Target, a DUF6457 domain-containing protein from Corynebacterium (possibly a single domain of it): MAKDSPQEIKSANEWLNQASETLQISPELTRTVLGDLLDLTKNVAHGPSRPAAPVTAFLVGLSTGQAQAAGTSEEDLAAAVRERIAKINATLEEYQD

Starting design, a 63-residue minibinder: SDEEAEDAPLPPDDRAFKKAVRETARLARRLYKIGEENGNPGLIRAVRLGLRFFLIAVMANSN

Folding the sequences together gives this model.
């Protein structure tokens, strides 16, 4: 009887906005890697596709969070994020060639 | 020699972009639920970090 609808997309966006406010991960971590993230997002959008950019960003954060133990310093987290971004950027260079 | 897209970048396909956002949000929600069901705080933490980066990318690519 109940079926999924476009309203699920709107609800998911509202959830993500609320979770972002609640999940306020250190502003310093975000600030440290923000430029790298925005650059990555641009490279993915101009390469494979614009829709792939938010998916790729999610995967960077997810994989970093899975690989790092609880209590990992902000410095180590930022380094891990940057390492993954650099690998994806290198892959994008191969994709374009 | 065509000039179809040279003057300005084409806007993203709203349908494809919204679908990608929806599917990523569904994946994040399912992973979060799996983390709760299995008592896996590391997975929950990872999902939260992924969602933060996801939101940054969505905002950067909005419109």
């Amino acid at each position: 009887m109940a079926k999924d609808s476009p309203q699920e997309i709107k609800s998911a966006n509202e959830w993500l906005n609320q979770a972002s406010e609640t999940l306020q991960i250190s502003p310093e971590l975000t600030r440290t890697v923000l430029g790298d993230l925005l650059d990555l997002t641009k490279n993915v959008a101009h390469g494979p596709s614009r829709p792939a950019a938010p998916v790729t960003a999610f995967l960077v954060g997810l994989s970093t969070g899975q690989a790092q133990a609880a209590g990992t310093s902000e410095e180590d987290l930022a380094a891990a994020v940057r390492e993954r971004i650099a690998k994806i950027n290198a892959t994008l260079e191969e994709y374009q060639d | 020699s065509d000039e179809e897209a040279e003057d300005a970048p084409l806007p993203p396909d709203d349908r494809a972009f919204k679908k990608a956002v929806r599917e990523t949000a569904r994946l994040a929600r399912r992973l979060y639920k799996i983390g709760e069901e299995n008592g896996n705080p590391g997975l929950i933490r990872a999902v939260r970090l992924g969602l933060r980066f996801f939101l940054i990318a969505v905002m950067a690519n909005s419109n």

The site was a largely nonpolar surface formed mainly by target helices. Helix 2 of the binder lay across target Pro51, Pro54, Phe58 and Leu62. Helix 3 shared part of this surface and extended over target Leu16, Leu23, Ile25, Leu37, Gly61 and their neighbors. All structures and outcomes described here were computed, so experiments might show different effects on binding.

The starting sequence served as the initial working design. In the first mutant, binder Phe54, which lay in helix 3 against target Pro54 and Phe58, was changed to Ile. The mutant ranked worse and was discarded. Ile54 still met target Phe58 but no longer reached Pro54. Elsewhere, binder Val21 met target Pro54, binder Asn61 hydrogen-bonded to target Arg50, and binder Arg48 left target Leu23. A broad aromatic ring probably spanned the two target rings better than a shorter, branched side chain.

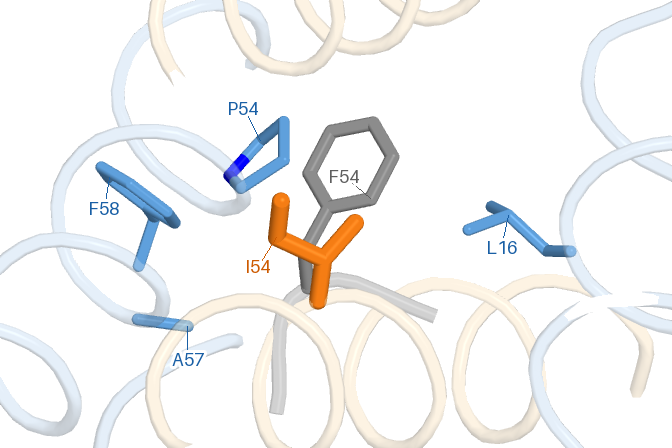
Binder Phe54 to Ile, with the old side chain in gray, the new one in orange, and target Leu16, Pro54, Ala57 and Phe58 in blue. Only one of the repeated predictions is pictured each time, with dashes for its possible hydrogen bonds; the text counts only contacts that most of the models share.

Lys19 to Arg altered a position in binder helix 2 that had no stable contact with the target. The ranking was essentially unchanged, and Lys19 was kept. Arg19 likewise found no partner, although binder Asp13 came against target Pro51.

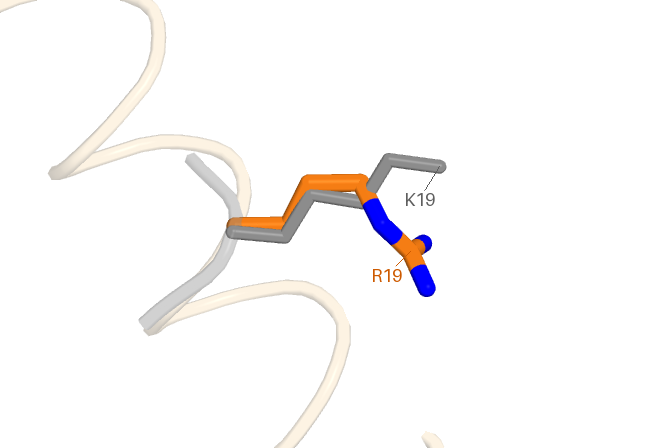
Binder Lys19 to Arg, with no target residue near enough to be drawn.

Pro12 to Ala, in binder helix 2, was combined with Leu55 to Asp, in helix 3. Pro12 had made no lasting target contact, whereas Leu55 had rested on target Leu16. This mutant scored about level with the working design and was not retained. Neither new residue engaged the target, but binder Arg26 formed a salt bridge with target Glu8, and binder Ala28 and Arg29 met target Trp15. These gains may have offset the lost leucine contact, or that contact may have mattered little.

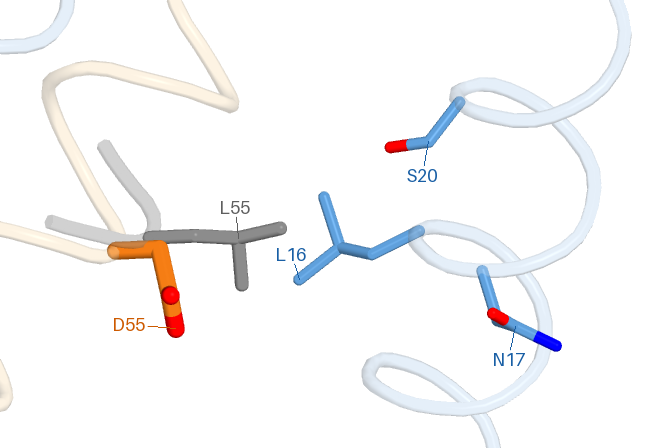
Binder Leu55 to Asp, beside target Leu16, Asn17 and Ser20.

Binder Ala5, a helix 1 residue without a steady target partner, was changed to Glu. The mutation was computed to be neutral and was left out. Glu5 also stayed outside the interface, which presumably gave its charge little to act on.

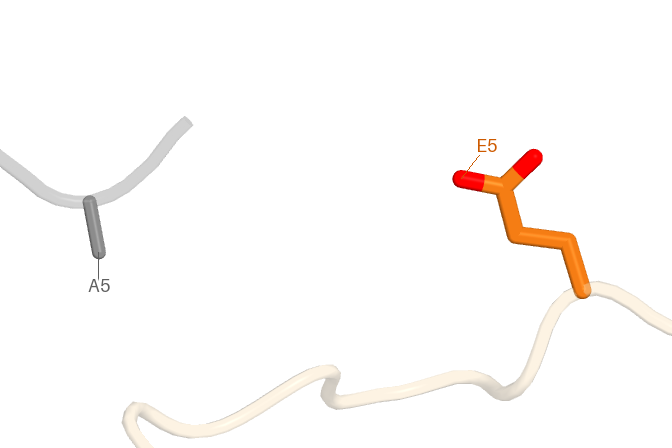
Binder Ala5 to Glu, with the old binder superimposed on the new pose and no target residue close enough to show.

Another mutant paired Pro9 to Asp, in binder helix 1, with Asn61 to Leu, in helix 3. Pro9 had no persistent target contact, and Asn61 only grazed target Thr41, Ala45, Arg50 and Ala53. The pair ranked higher, and both mutations entered the working design. Leu61 settled against target Thr41 and Ala45, and its backbone hydrogen-bonded to target Arg50. Binder Leu51 also gained contact with target Leu23, as did binder Ala57 with target Thr41. Because Asp9 remained outside the interface, better seating of the end of helix 3 was the likelier explanation, although neither mutation was tested alone.

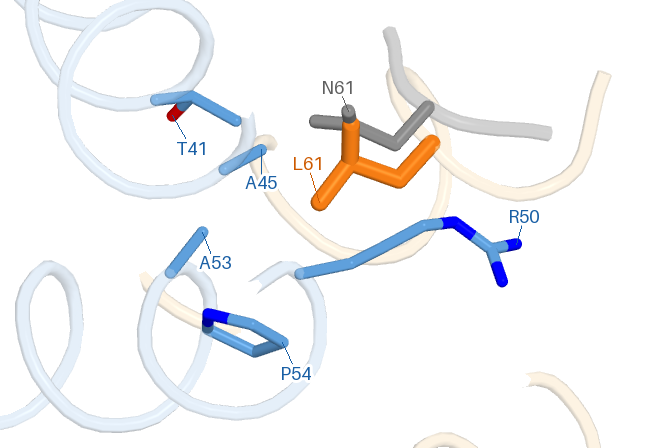
Binder Asn61 to Leu, among target Thr41, Ala45, Arg50, Ala53 and Pro54.

Glu3 to Asp, in binder helix 1, was made together with Leu49 to Phe, in helix 3. Glu3 had no regular target partner, while Leu49 sat against target Ile25, Gly61 and Thr64. The result scored below the working design and was dropped. Asp3 made no steady contact. Phe49 kept target Ile25 and Gly61, lost Thr64, and reached Leu29, Gly65 and Leu77. The rigid ring may have fitted this space less comfortably than leucine despite its wider reach, though an effect of Asp3 could not be excluded.

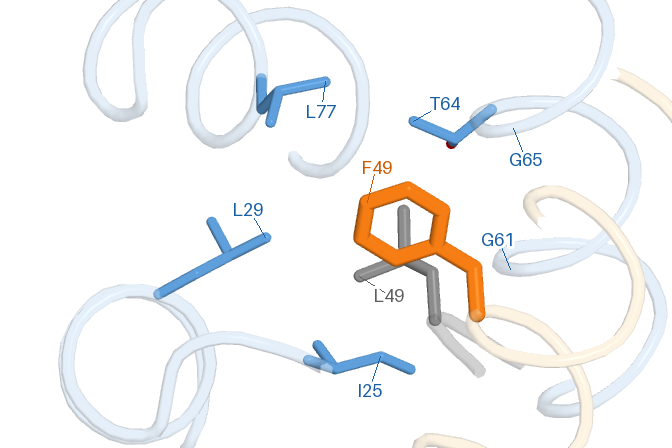
Binder Leu49 to Phe, with target Ile25, Leu29, Gly61, Thr64, Gly65 and Leu77.

Asp7 to Phe replaced a residue of binder helix 1 that did not engage the target. The ranking hardly moved, so Asp7 stayed. The new ring made no stable target contact either, and a hydrophobic group generally adds little to an interface unless it can be buried there.

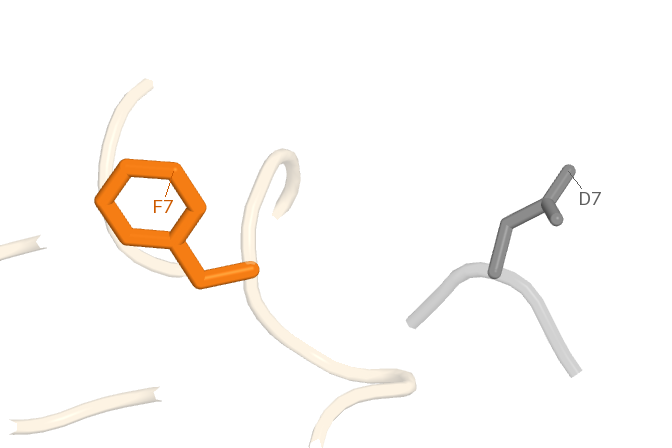
Binder Asp7 to Phe, with the old binder overlaid on the new pose and no target residue within drawing range.

Gly50 to Met and Phe53 to Leu were introduced together in binder helix 3. Gly50 had lightly touched target Ala57, Phe58, Gly61 and Leu62, and Phe53 had occupied a pocket lined by target Val33, Leu37, Ala57, Val60, Gly61 and Val81. The mutant ranked far worse and was rejected. It could not be placed reliably on the target, so its new contacts were unknown. Glycine lets helices approach closely, and methionine at that point may have forced them apart, but its effect was not separated from that of Leu53.

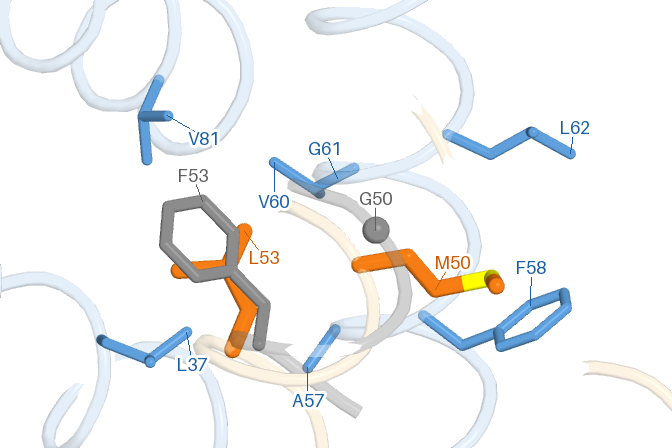
Binder Gly50 to Met and Phe53 to Leu, with target Leu37, Ala57, Phe58, Val60, Gly61, Leu62 and Val81.

Binder Leu61, which lay against target Thr41 and Ala45 and bonded through its backbone to target Arg50, was then changed to Tyr. This mutant was expected to be a much weaker binder, and Leu61 was retained. Tyr61 merely brushed target Arg50, having lost both the packing and the hydrogen bond. The phenol ring was probably too large to let this end of the helix sit against the target.

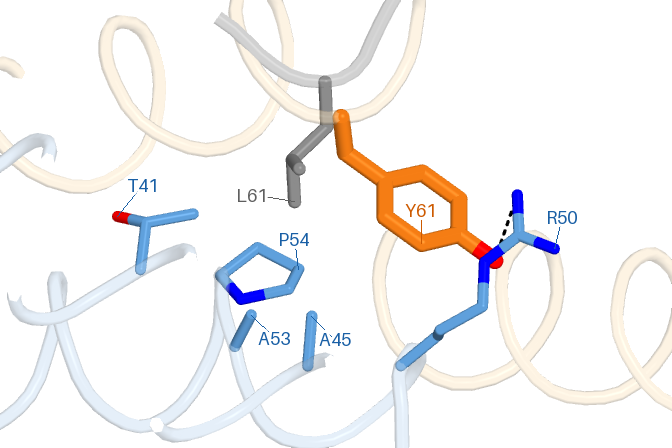
Binder Leu61 to Tyr, near target Thr41, Ala45, Arg50, Ala53 and Pro54.

Ser1 to Asn, at the binder's N terminus, accompanied Arg29 to Lys, in helix 2. Ser1 had no steady target contact, and Arg29 leaned on target Trp15 in the working design. No appreciable difference was computed, and neither mutation was kept. Asn1 remained free while Lys29 preserved the tryptophan contact, consistent with either long, basic side chain being able to lie against an indole ring.

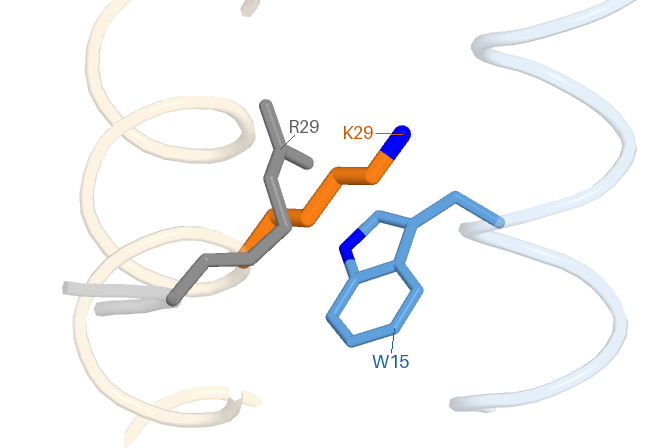
Binder Arg29 to Lys, next to target Trp15.

Ala60 to Ser modified a residue of binder helix 3 that just reached target Leu38. The mutant ranked alongside the working design and was set aside. Ser60 made only glancing contact with target Leu38 and Thr41, while binder Ala16 met target Pro51. Either small residue appeared acceptable at this margin of the interface.

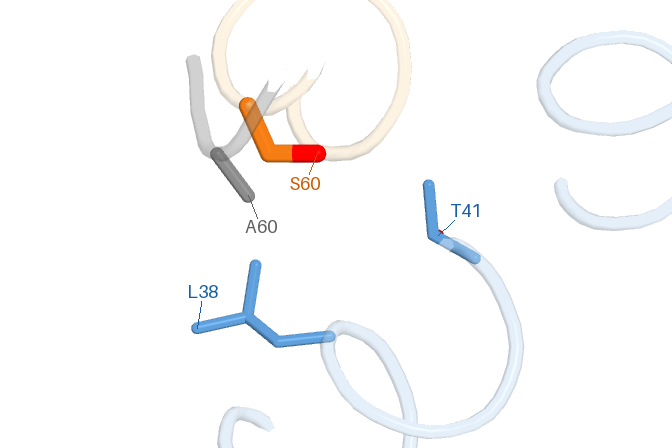
Binder Ala60 to Ser, with target Leu38 and Thr41.

Binder Arg52, in helix 3, was changed to Leu. The arginine had lain against target Ile25 and hydrogen-bonded to target Thr30. The mutation was computed to be favorable and joined Asp9 and Leu61 in the working design. Leu52 nestled among target Ala19, Ser20, Leu23, Ile25 and Thr30. Binder Ile56 took over from Leu55 in contacting target Leu16, and binder Met59 reached target Trp15. Filling this mostly nonpolar hollow was apparently worth more than the hydrogen bond, perhaps also because it avoided partly burying a charge.

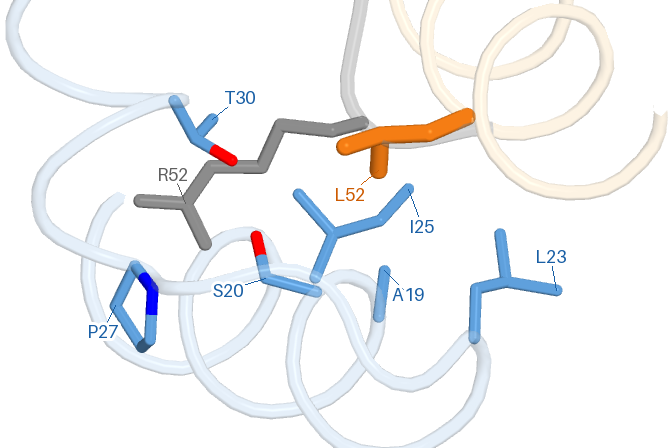
Binder Arg52 to Leu, among target Ala19, Ser20, Leu23, Ile25, Pro27 and Thr30.

One helical turn away, binder Arg48 was changed to Trp. It had touched target Leu23 and Gln24, forming a hydrogen bond with the latter. The mutant ranked lower, so Arg48 remained. Trp48 lay against the same target residues without the hydrogen bond, and binder Leu51 lost its contact with target Leu23. This partly polar edge seemed better suited to a flexible hydrogen-bond donor than to a bulky ring.

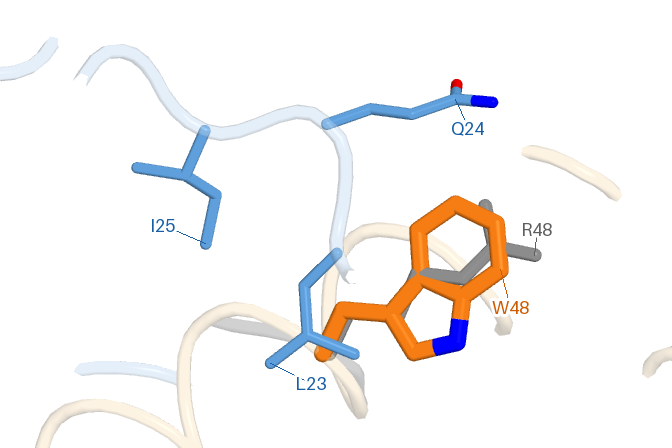
Binder Arg48 to Trp, beside target Leu23, Gln24 and Ile25.

Phe53 to Gly removed the binder side chain that sat among target Val33, Leu37, Ala57, Val60, Gly61 and Val81. The mutant scored about the same as the working design, which kept Phe53. Gly53 only skimmed target Leu37, Ala57 and Phe58. Binder Ile56 gained target Leu37 and Leu38, and binder Arg45 hydrogen-bonded to the backbone of target Ala70. Meanwhile, binder Leu49 lost target Ile25, and binder Leu52 lost target Ala19 and Ser20. These shifts did not readily explain why so large a side chain was dispensable. The result did suggest that Met50 was the more damaging member of the earlier pair, although the background sequences differed.

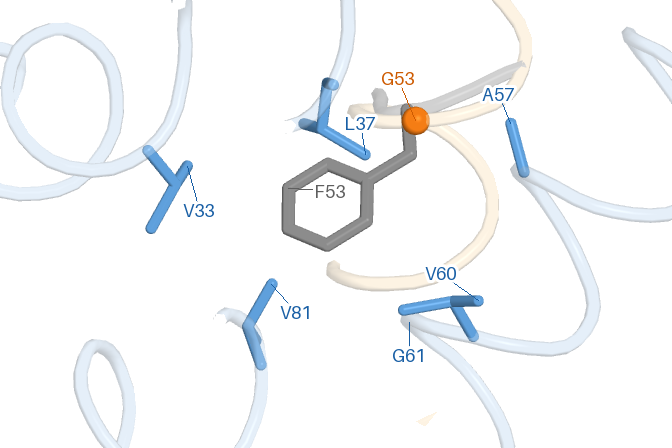
Binder Phe53 to Gly, with target Val33, Leu37, Ala57, Val60, Gly61 and Val81.

Leu61 to Ala shortened the binder residue that contacted target Thr41 and Ala45 and, through its backbone, Arg50. The effect was computed to be negligible, and leucine stayed. Ala61 gave up the side-chain packing but held the backbone hydrogen bond. Leucine and alanine both supported this bond, whereas asparagine and tyrosine had not in the corresponding comparisons. A well-placed backbone therefore seemed more important than the leucine contacts themselves.

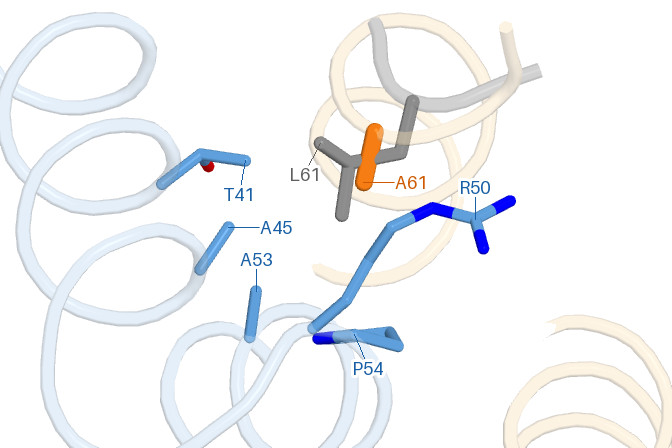
Binder Leu61 to Ala, with target Thr41, Ala45, Arg50, Ala53 and Pro54.

Leu49 to Thr was combined with Ala57 to Lys, both in binder helix 3. Leu49 had contacted target Ile25, Gly61 and Thr64, and Ala57 had sat against target Thr41 and Pro54. The mutant scored far below the working design and was discarded. Thr49 kept target Ile25 and Gly61 but lost Thr64. Lys57 hydrogen-bonded to target Thr41 and pressed against it, Ala53 and Pro54. Binder Ile56 gained target Leu37, but binder Phe17, Leu31 and Leu61 parted from target Pro51, Phe58 and Thr41, respectively. A long, charged residue in a tight space may have displaced both helices, and poorer nonpolar packing by Thr49 may have contributed.

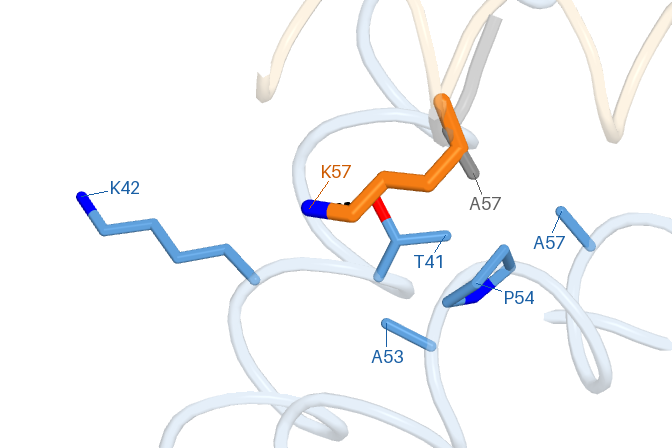
Binder Ala57 to Lys, near target Thr41, Lys42, Ala53, Pro54 and Ala57.

The best design overall carried Pro9 to Asp, Arg52 to Leu and Asn61 to Leu. It ranked far better than the starting design, and its interface was predicted with confidence.

Final sequence: SDEEAEDADLPPDDRAFKKAVRETARLARRLYKIGEENGNPGLIRAVRLGLLFFLIAVMALSN

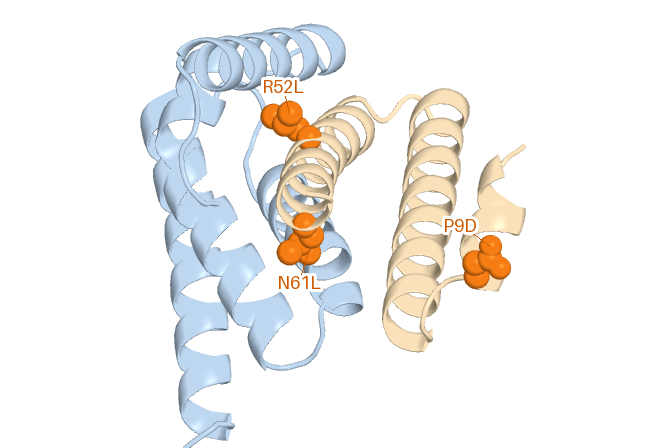
The final complex, with the target in pale blue, the binder in pale orange, and side chains that differ from the start as orange spheres.

In this model, two binder helices carried the interface. In helix 2, Phe17 and Ala20 covered target Pro51, while Thr24, Leu27, Ala28 and Leu31 surrounded target Phe58, and Asp14 formed a salt bridge with target Arg50. None of these binder positions was varied. Helix 3 supplied a mostly nonpolar face running from Ala46 to Leu61.

Along that face of the binder, the predictions favored leucine over arginine at position 52, an aromatic ring at 54 and a hydrogen-bonding arginine at 48. Position 61 suited a small or medium nonpolar residue that left the backbone able to bond with target Arg50. With less certainty, because the evidence came from paired mutations, the predictions also favored leucine at 49, glycine at 50 and alanine at 57. Binder Phe53 filled a pocket but could be replaced by glycine, and single mutations outside the interface brought no gain. The changes to avoid, by these predictions, were isoleucine at 54, bulky rings at 48, 61 and probably 49, and probably long side chains at 50 and 57, where the binder helix ran close to the target.